Editing a nanobody against glutaredoxin

The target is glutaredoxin from Pseudomonadota: MANVTIYSSDYCPFCIRAKQLLTSKSVDFNEINVDGQRERRQEMMEKSGRHTVPQIWIDELHVGGCDELFALEREQKLDALLAK

The starting nanobody, numbered sequentially along its chain: EVQLVESGGGVVQPGRSLRLSCAASGFDLSIYNMHWVRQAPGKGLEWIGNIAFGGSTLYNPSLKSLVTISRDDSTNTLYLQMNSLRAEDTAIYYCARALSLRPRYNLDEINFDSWGKGTLVTVSS

Structure prediction before any mutation:
């Protein structure tokens, strides 16, 4: 099973939606909450090249946010990435 | 294991077209942001372009009218079509995999985790 990391914040509907999809796949993801955490938010921006939450990695692969995660699911590519 | 194998290089005359192939194994290349890069003799690496998850492409502005990147998901193969070749296009051409679905805003931060061995294209009469 792959190592999944998600940068998130509270009261973020896209973060909730992304986590719900991952949970439905029985993924035990590592969540990094960036609320009030300047260093964590900076880390996310440097690693992803993006300033918004959520940001998701499957192992070393930067997936992107909620839209990209759901696009993988719609293309039936997500399960194979997670099964590692 | 992840492997990238370029082919299709050789000697071609100026003005001709050439299509390079990059056969990928060990991963689904349609998911990853895939790149073509070249190195002319005595020069540094020059980025040609990419194709990302979903099929969108970006090109080096100086090469944009001369190149097209595509892929065939059924054969897990990446392509570089080059047209109107010139002597300055002589280079070793590489395909490379980035660890992302989409291009990043800052190209200087693109990290390639896998490279092919390259294929030599020589443009000469």
């Amino acid at each position: 099973m792959a190592n999944v990391t998600i940068y998130s914040s509270d009261y973020c509907p896209f973060c909730i939606r992304a986590k719900q999809l991952l949970t439905s796949k029985s993924v035990d993801f590592n969540e990094i909450n960036v609320d009030g955490q300047r260093e964590r938010r900076q880390e996310m921006m440097e690693k992803s090249g993006r300033h918004t939450v959520p940001q998701i990695w499957i192992d070393e692969l930067h997936v992107g946010g909620c839209d990209e995660l759901f696009a993988l699911e719609r293309e039936q590519k997500l399960d194979a990435l997670l099964a590692k | 294991e992840v492997q990238l194998v370029e082919s299709g290089g050789g000697v071609v005359q100026p003005g001709r077209s050439l299509r390079l192939s990059c056969a990928a194994s060990g991963f689904d290349l349609s998911i990853y942001n895939m790149h073509w890069v070249r190195q002319a003799p005595g020069k540094g690496l020059e980025w040609i372009g990419n194709i990302a998850f979903g099929g969108s492409t970006l090109y080096n502005p100086s090469l944009k009218s001369l190149v097209t990147i595509s892929r065939d998901d059924s054969t897990n193969t990446l392509y570089l079509q080059m047209n109107s070749l010139r002597a300055e296009d002589t280079a070793i051409y590489y395909c490379a995999r980035a660890l992302s679905l989409r291009p990043r805003y800052n190209l200087d931060e693109i990290n390639f985790d896998s490279w092919g061995k390259g294929t030599l294209v020589t443009v000469s009469s």

All structures and binding outcomes here are computed predictions, not measurements.

Problem: The binder's I31, in CDR1, rests against target L72, K77 and L81. What does I31L do?

Solution: It is predicted to be very harmful, and the mutant has no reliable binding pose. Leucine is similarly hydrophobic, so its different branching may be the trouble in this setting. The starting design remains the baseline.

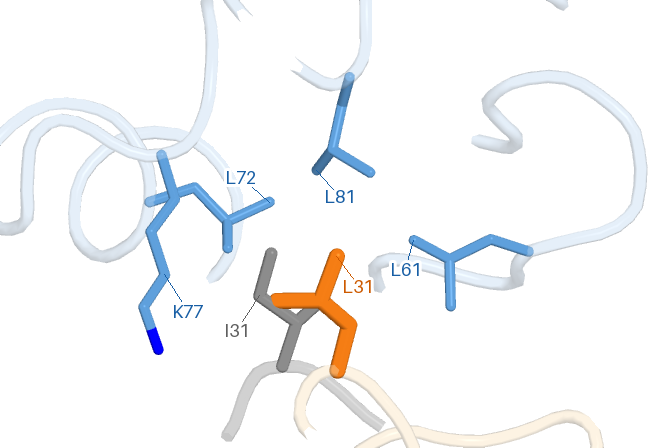
I31L beside target L61, L72, K77 and L81, with the old side chain gray, the new one orange and the target's residues blue. Throughout, dashed lines are the polar contacts of just the one model drawn; a bond that most other predictions lack is treated as absent in the text.

Problem: Binder S30 in CDR1 grazes target K77. In CDR3, R102 forms a salt bridge with target E68, and R104 hydrogen-bonds to the backbone of target E46. How do S30D, R102I and R104S fare together?

Solution: The predicted effect is negative, so the baseline stays. D30 pairs with target K77, I102 lies against target R50, G64 and E68, and binder S100 engages target H62, while S104 makes no lasting contact. This mutant alone cannot show which edit is costly.

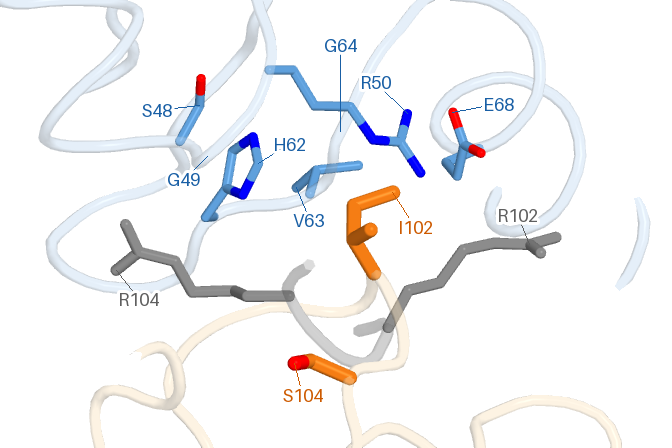
R102I and R104S near target S48, R50, H62, G64 and E68.

Problem: What about S30D alone, which puts an acid where serine brushes target K77?

Solution: It is expected to hurt badly, and the binder cannot be placed with confidence. A nearby lysine is apparently not enough to make aspartate useful here.

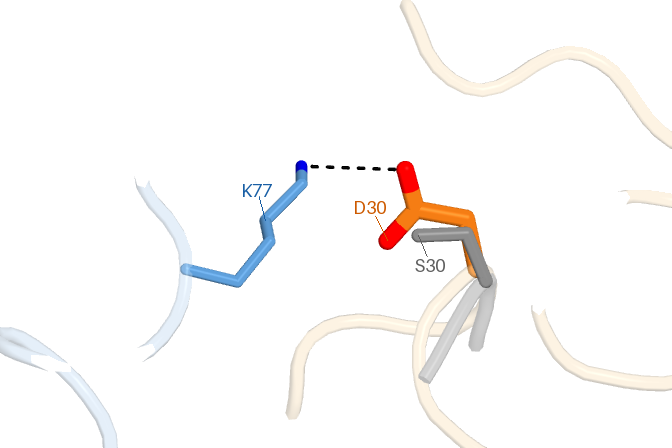
S30D beside target K77.

Problem: Binder D28 in CDR1 forms a salt bridge with target K77, R104 bonds to the backbone of target E46, and Y105 skims target G49 and R50. What follows from D28Y, R104Y and Y105E?

Solution: The modelled interface deteriorates sharply, leaving no dependable pose. Losing the polar links may contribute, but the edits cannot be judged separately.

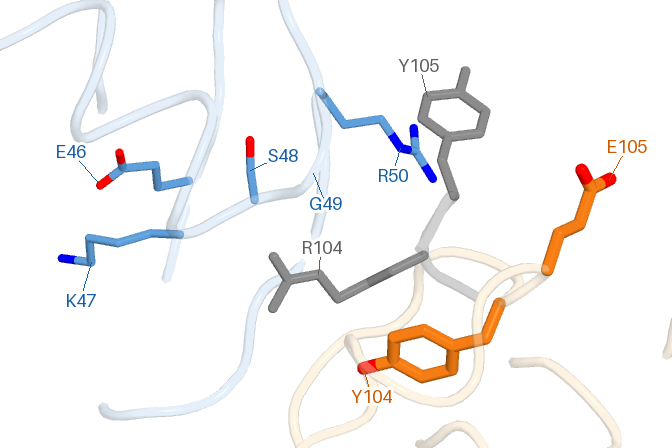
R104Y and Y105E, overlaid on the baseline's pose, with target E46 through R50.

Problem: The binder's Y32, in CDR1, leans on target L61. How does Y32D compare?

Solution: The predicted effect is strongly negative, and no convincing pose emerges. A short, charged side chain is probably a poor substitute for an aromatic ring against leucine.

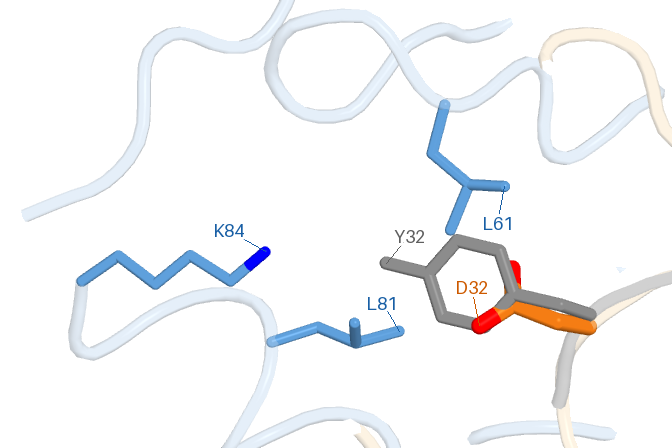
Y32D, overlaid on the baseline's pose, with target L61, L81 and K84.

Problem: Binder R102 both presses against target E68 and pairs with its charge. What does R102I do on its own?

Solution: The modelled interface improves, and this mutant becomes the baseline. I102 contacts target R50, G64 and E68, while binder S100 now touches and hydrogen-bonds to target H62. Broader packing, perhaps helped by removing a positive charge near target R50, seems to outweigh the lost salt bridge.

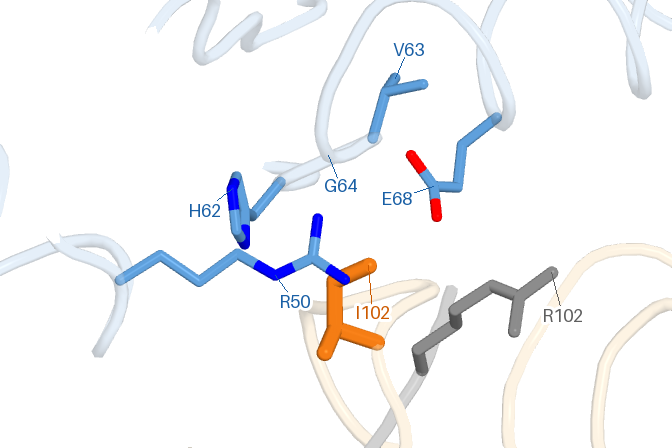
R102I among target R50, H62, V63, G64 and E68.

Problem: Binder L101 in CDR3 nestles against target L61, V63 and L72, and its backbone hydrogen-bonds to that of target H62. What happens with L101Y?

Solution: It is predicted to be very harmful, with no trustworthy placement of the binder. Tyrosine is likely too large, or too polar at its tip, for this hydrophobic patch.

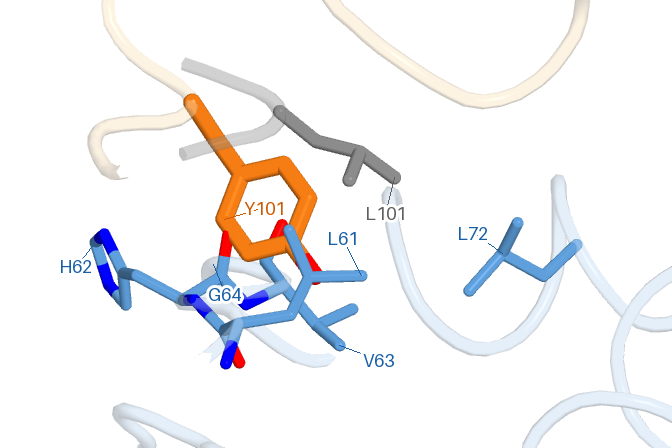
L101Y, overlaid on the baseline's pose, with target L61, H62, V63, G64 and L72.

Problem: In the baseline, binder I31 touches target K77 and L81, while G54 in CDR2 and Y105 in CDR3 have no stable contacts. What do I31L, G54T and Y105R do together?

Solution: They are expected to enhance affinity, and all three enter the baseline. L31 keeps the same partners, T54 grazes target E75, and R105 has no steady partner. Around target K77, binder S30 and F53 gain backbone hydrogen bonds, while the D28 salt bridge and an earlier S30 hydrogen bond disappear. The binder's framework R71 brings a like charge near that lysine, and F53 leaves target E75.

This rearrangement may explain the gain. Since I31L alone is predicted to hurt the starting design, its effect appears to depend on the surrounding sequence.

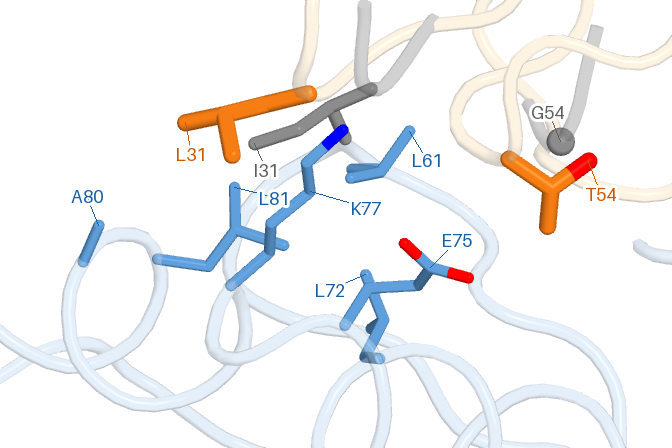
I31L and G54T with target L61, L72, E75, K77, A80 and L81.

Problem: Binder S100 in CDR3 touches target H62 and hydrogen-bonds to it. What is the effect of S100I?

Solution: It is predicted to be harmless, but brings no gain and is not kept. I100 still lies against the histidine, and nonpolar contact may make up for the missing hydrogen bond.

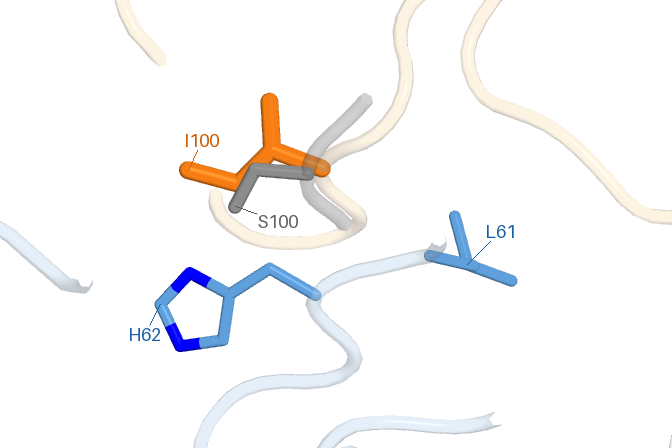
S100I beside target L61 and H62.

Problem: The binder's A52, in CDR2, has no lasting contact with the target. How does A52Q fare?

Solution: It is predicted to be helpful and joins the baseline. Q52 has no steady target contact either, so the contacts do not explain the result.

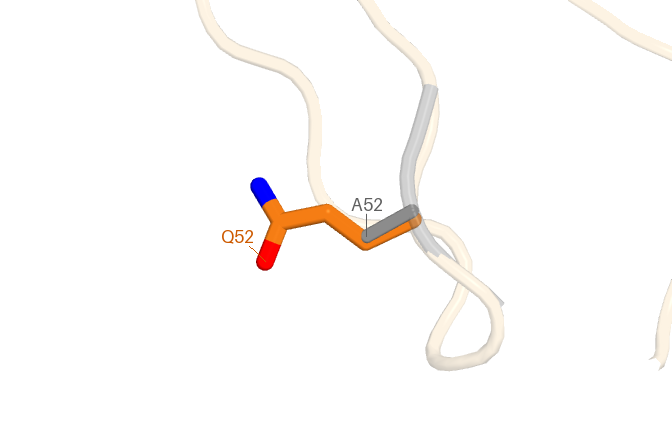
A52Q, with no target residue close enough to be drawn.

Problem: Binder L99 in CDR3 sits against target E60 and shares a backbone hydrogen bond with target H62. What does L99F change?

Solution: It is expected to reduce affinity greatly. The backbone bond survives and binder I102 picks up target H62, but the packing against E60 is gone. The rigid ring probably cannot settle where leucine does.

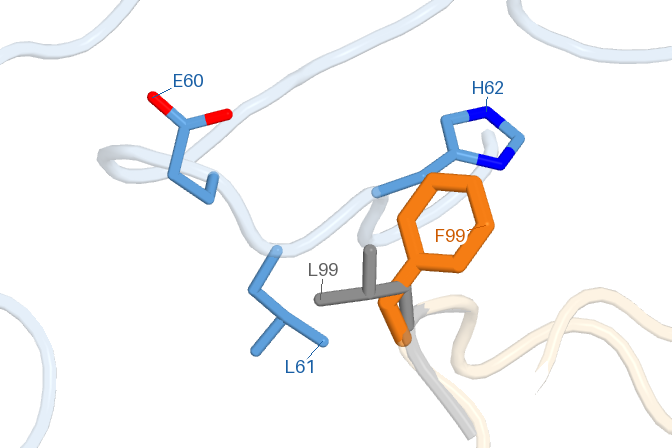
L99F beside target E60, L61 and H62.

Problem: Binder F53 in CDR2 covers target A71 and L72 and makes a backbone hydrogen bond with target K77. What comes of F53W?

Solution: The predicted effect is neutral, so F53 stays. W53 keeps those interactions and also spreads over target E75 and K77. There seems to be room for a larger ring, but little reward for it.

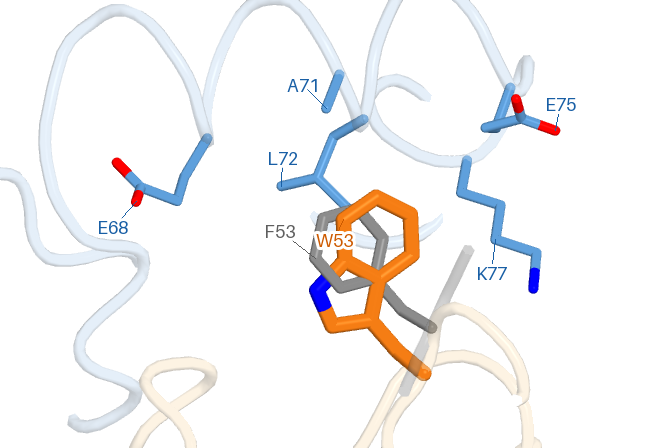
F53W with target E68, A71, L72, E75 and K77.

Problem: Binder L31 touches target K77 and L81, Y32 rests on target L61 and hydrogen-bonds to target K84, and I102 meets target R50, G64 and E68. How do L31D, Y32F and I102P play out?

Solution: Together they are expected to hurt severely, and the pose becomes uncertain. A charge at a hydrophobic contact, a missing hydroxyl and a proline constraining CDR3 are all plausible causes, though none is isolated.

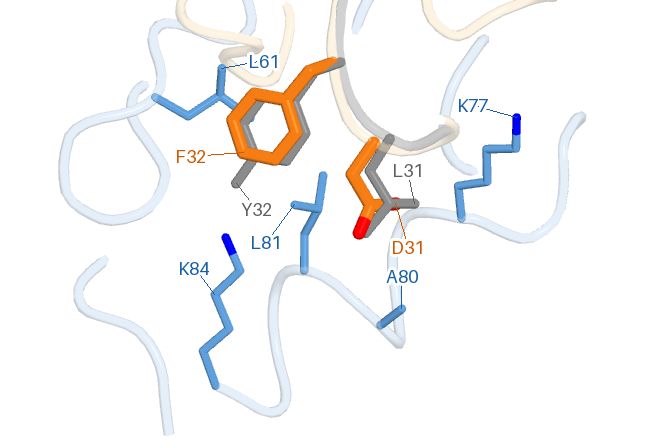
L31D and Y32F, overlaid on the baseline's pose, with target L61, K77, A80, L81 and K84.

Problem: Binder L101 fits against target L61, V63 and L72. What happens when L101I moves its branch point?

Solution: The modelled interface deteriorates. I101 keeps those partners and the backbone bond to target H62, and adds target E68. Binder F53 and T54 settle against target E75, and S100 bonds to the H62 backbone. However, binder S100 loses its packing against H62, as does I102 against E68. Branching close to the backbone may shift the neighbouring residues at a cost that the new contacts do not repay.

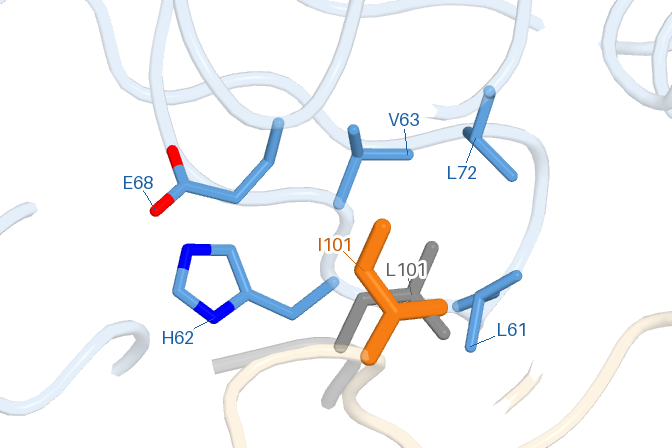
L101I among target L61, H62, V63, E68 and L72.

Problem: Binder T54 only brushes target E75. What does T54G, a return to the starting residue, do?

Solution: The predicted effect is strongly negative, so T54 stays. G54 makes glancing contact with target E75 and K77, which hardly explains such a difference. Threonine may restrain CDR2 where glycine leaves it flexible, and the result suggests that G54T contributes to the earlier triple mutant's gain.

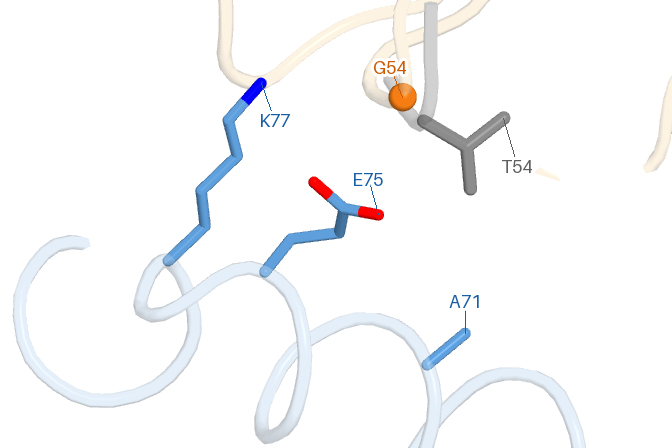
T54G near target A71, E75 and K77.

Problem: The side chain of binder L99 lies along target E60. How does the shorter valine of L99V compare?

Solution: It is expected to reduce affinity. V99 holds the backbone bond to target H62 but loses E60, and binder I102 trades target E68 for H62. Phenylalanine loses E60 too, so leucine's particular reach and shape seem to matter.

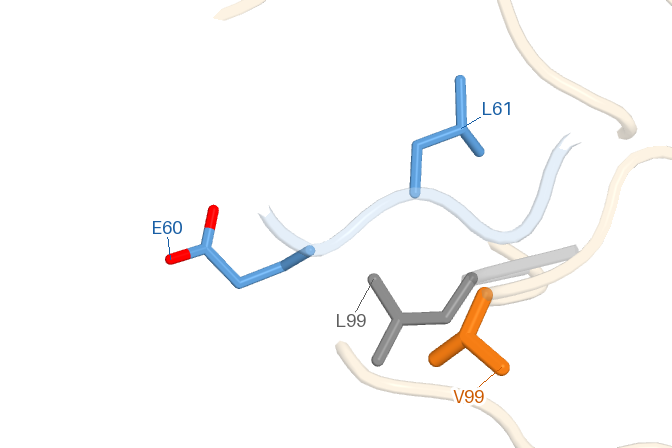
L99V beside target E60 and L61.

Problem: Binder Y32 contacts target L61 and hydrogen-bonds to target K84. What is the result of Y32S?

Solution: It is predicted to be very harmful. S32 has no stable contact, binder L99 loses target E60, and I102 shifts from target E68 to H62. As with aspartate, a small polar residue apparently cannot replace the ring, which may also help position CDR3.

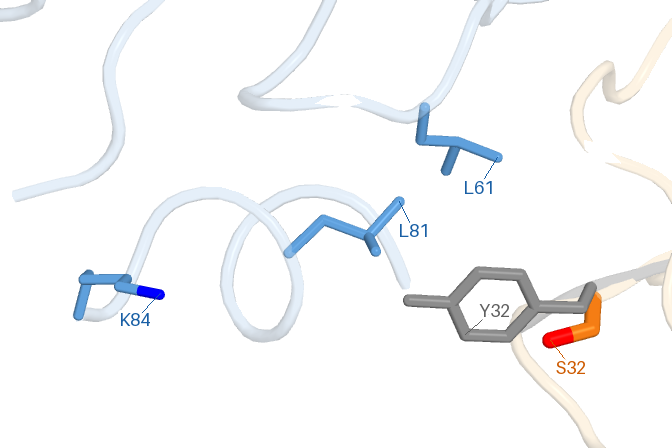
Y32S with target L61, L81 and K84.

Problem: Binder I102 lies against target R50, G64 and E68. What does I102L do?

Solution: Predicted affinity is about unchanged, and the baseline keeps I102. L102 retains these partners and adds target H62, suggesting that either branching pattern suits this position.

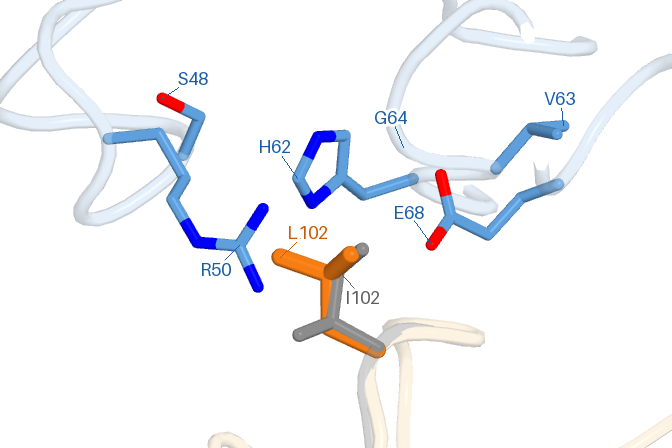
I102L among target S48, R50, H62, V63, G64 and E68.

The best design overall carries I31L, A52Q, G54T, R102I and Y105R. Its interface is modelled with confidence, and it is predicted to be far better than the start.

Its sequence is: EVQLVESGGGVVQPGRSLRLSCAASGFDLSLYNMHWVRQAPGKGLEWIGNIQFTGSTLYNPSLKSLVTISRDDSTNTLYLQMNSLRAEDTAIYYCARALSLIPRRNLDEINFDSWGKGTLVTVSS

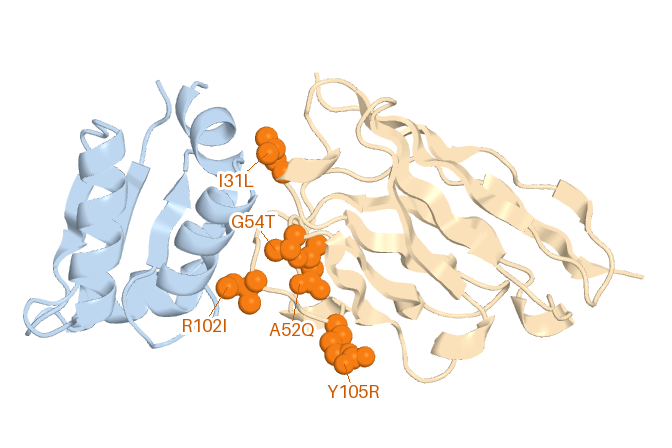
The whole final complex, with the target pale blue, the binder pale orange and the side chains that differ from the start as orange spheres.

The predictions favor a binder whose CDR3 runs along the target's strand, with L99 and L101 making backbone hydrogen bonds to target H62. Leucine is the best residue tried at both positions, reaching target E60 from 99 and the hydrophobic patch of target L61, V63 and L72 from 101. Binder position 102 prefers isoleucine or leucine to arginine, even beside the acidic target E68, while position 100 accepts serine or isoleucine.

In the other loops, the predictions favor tyrosine at 32 against target L61 and K84, and an aromatic ring at 53 over target A71 and L72. Position 31 suits an aliphatic side chain against target K77 and L81, although leucine succeeds only alongside other edits. Binder Q52 and T54 are favored despite having little direct contact.

The edits to avoid, by these predictions, are small polar residues at binder position 32, aromatic or beta-branched replacements at 99 and 101, a return to glycine at 54, and aspartate at 30. On this surface, a well-fitted side chain appears to count for more than a matching charge.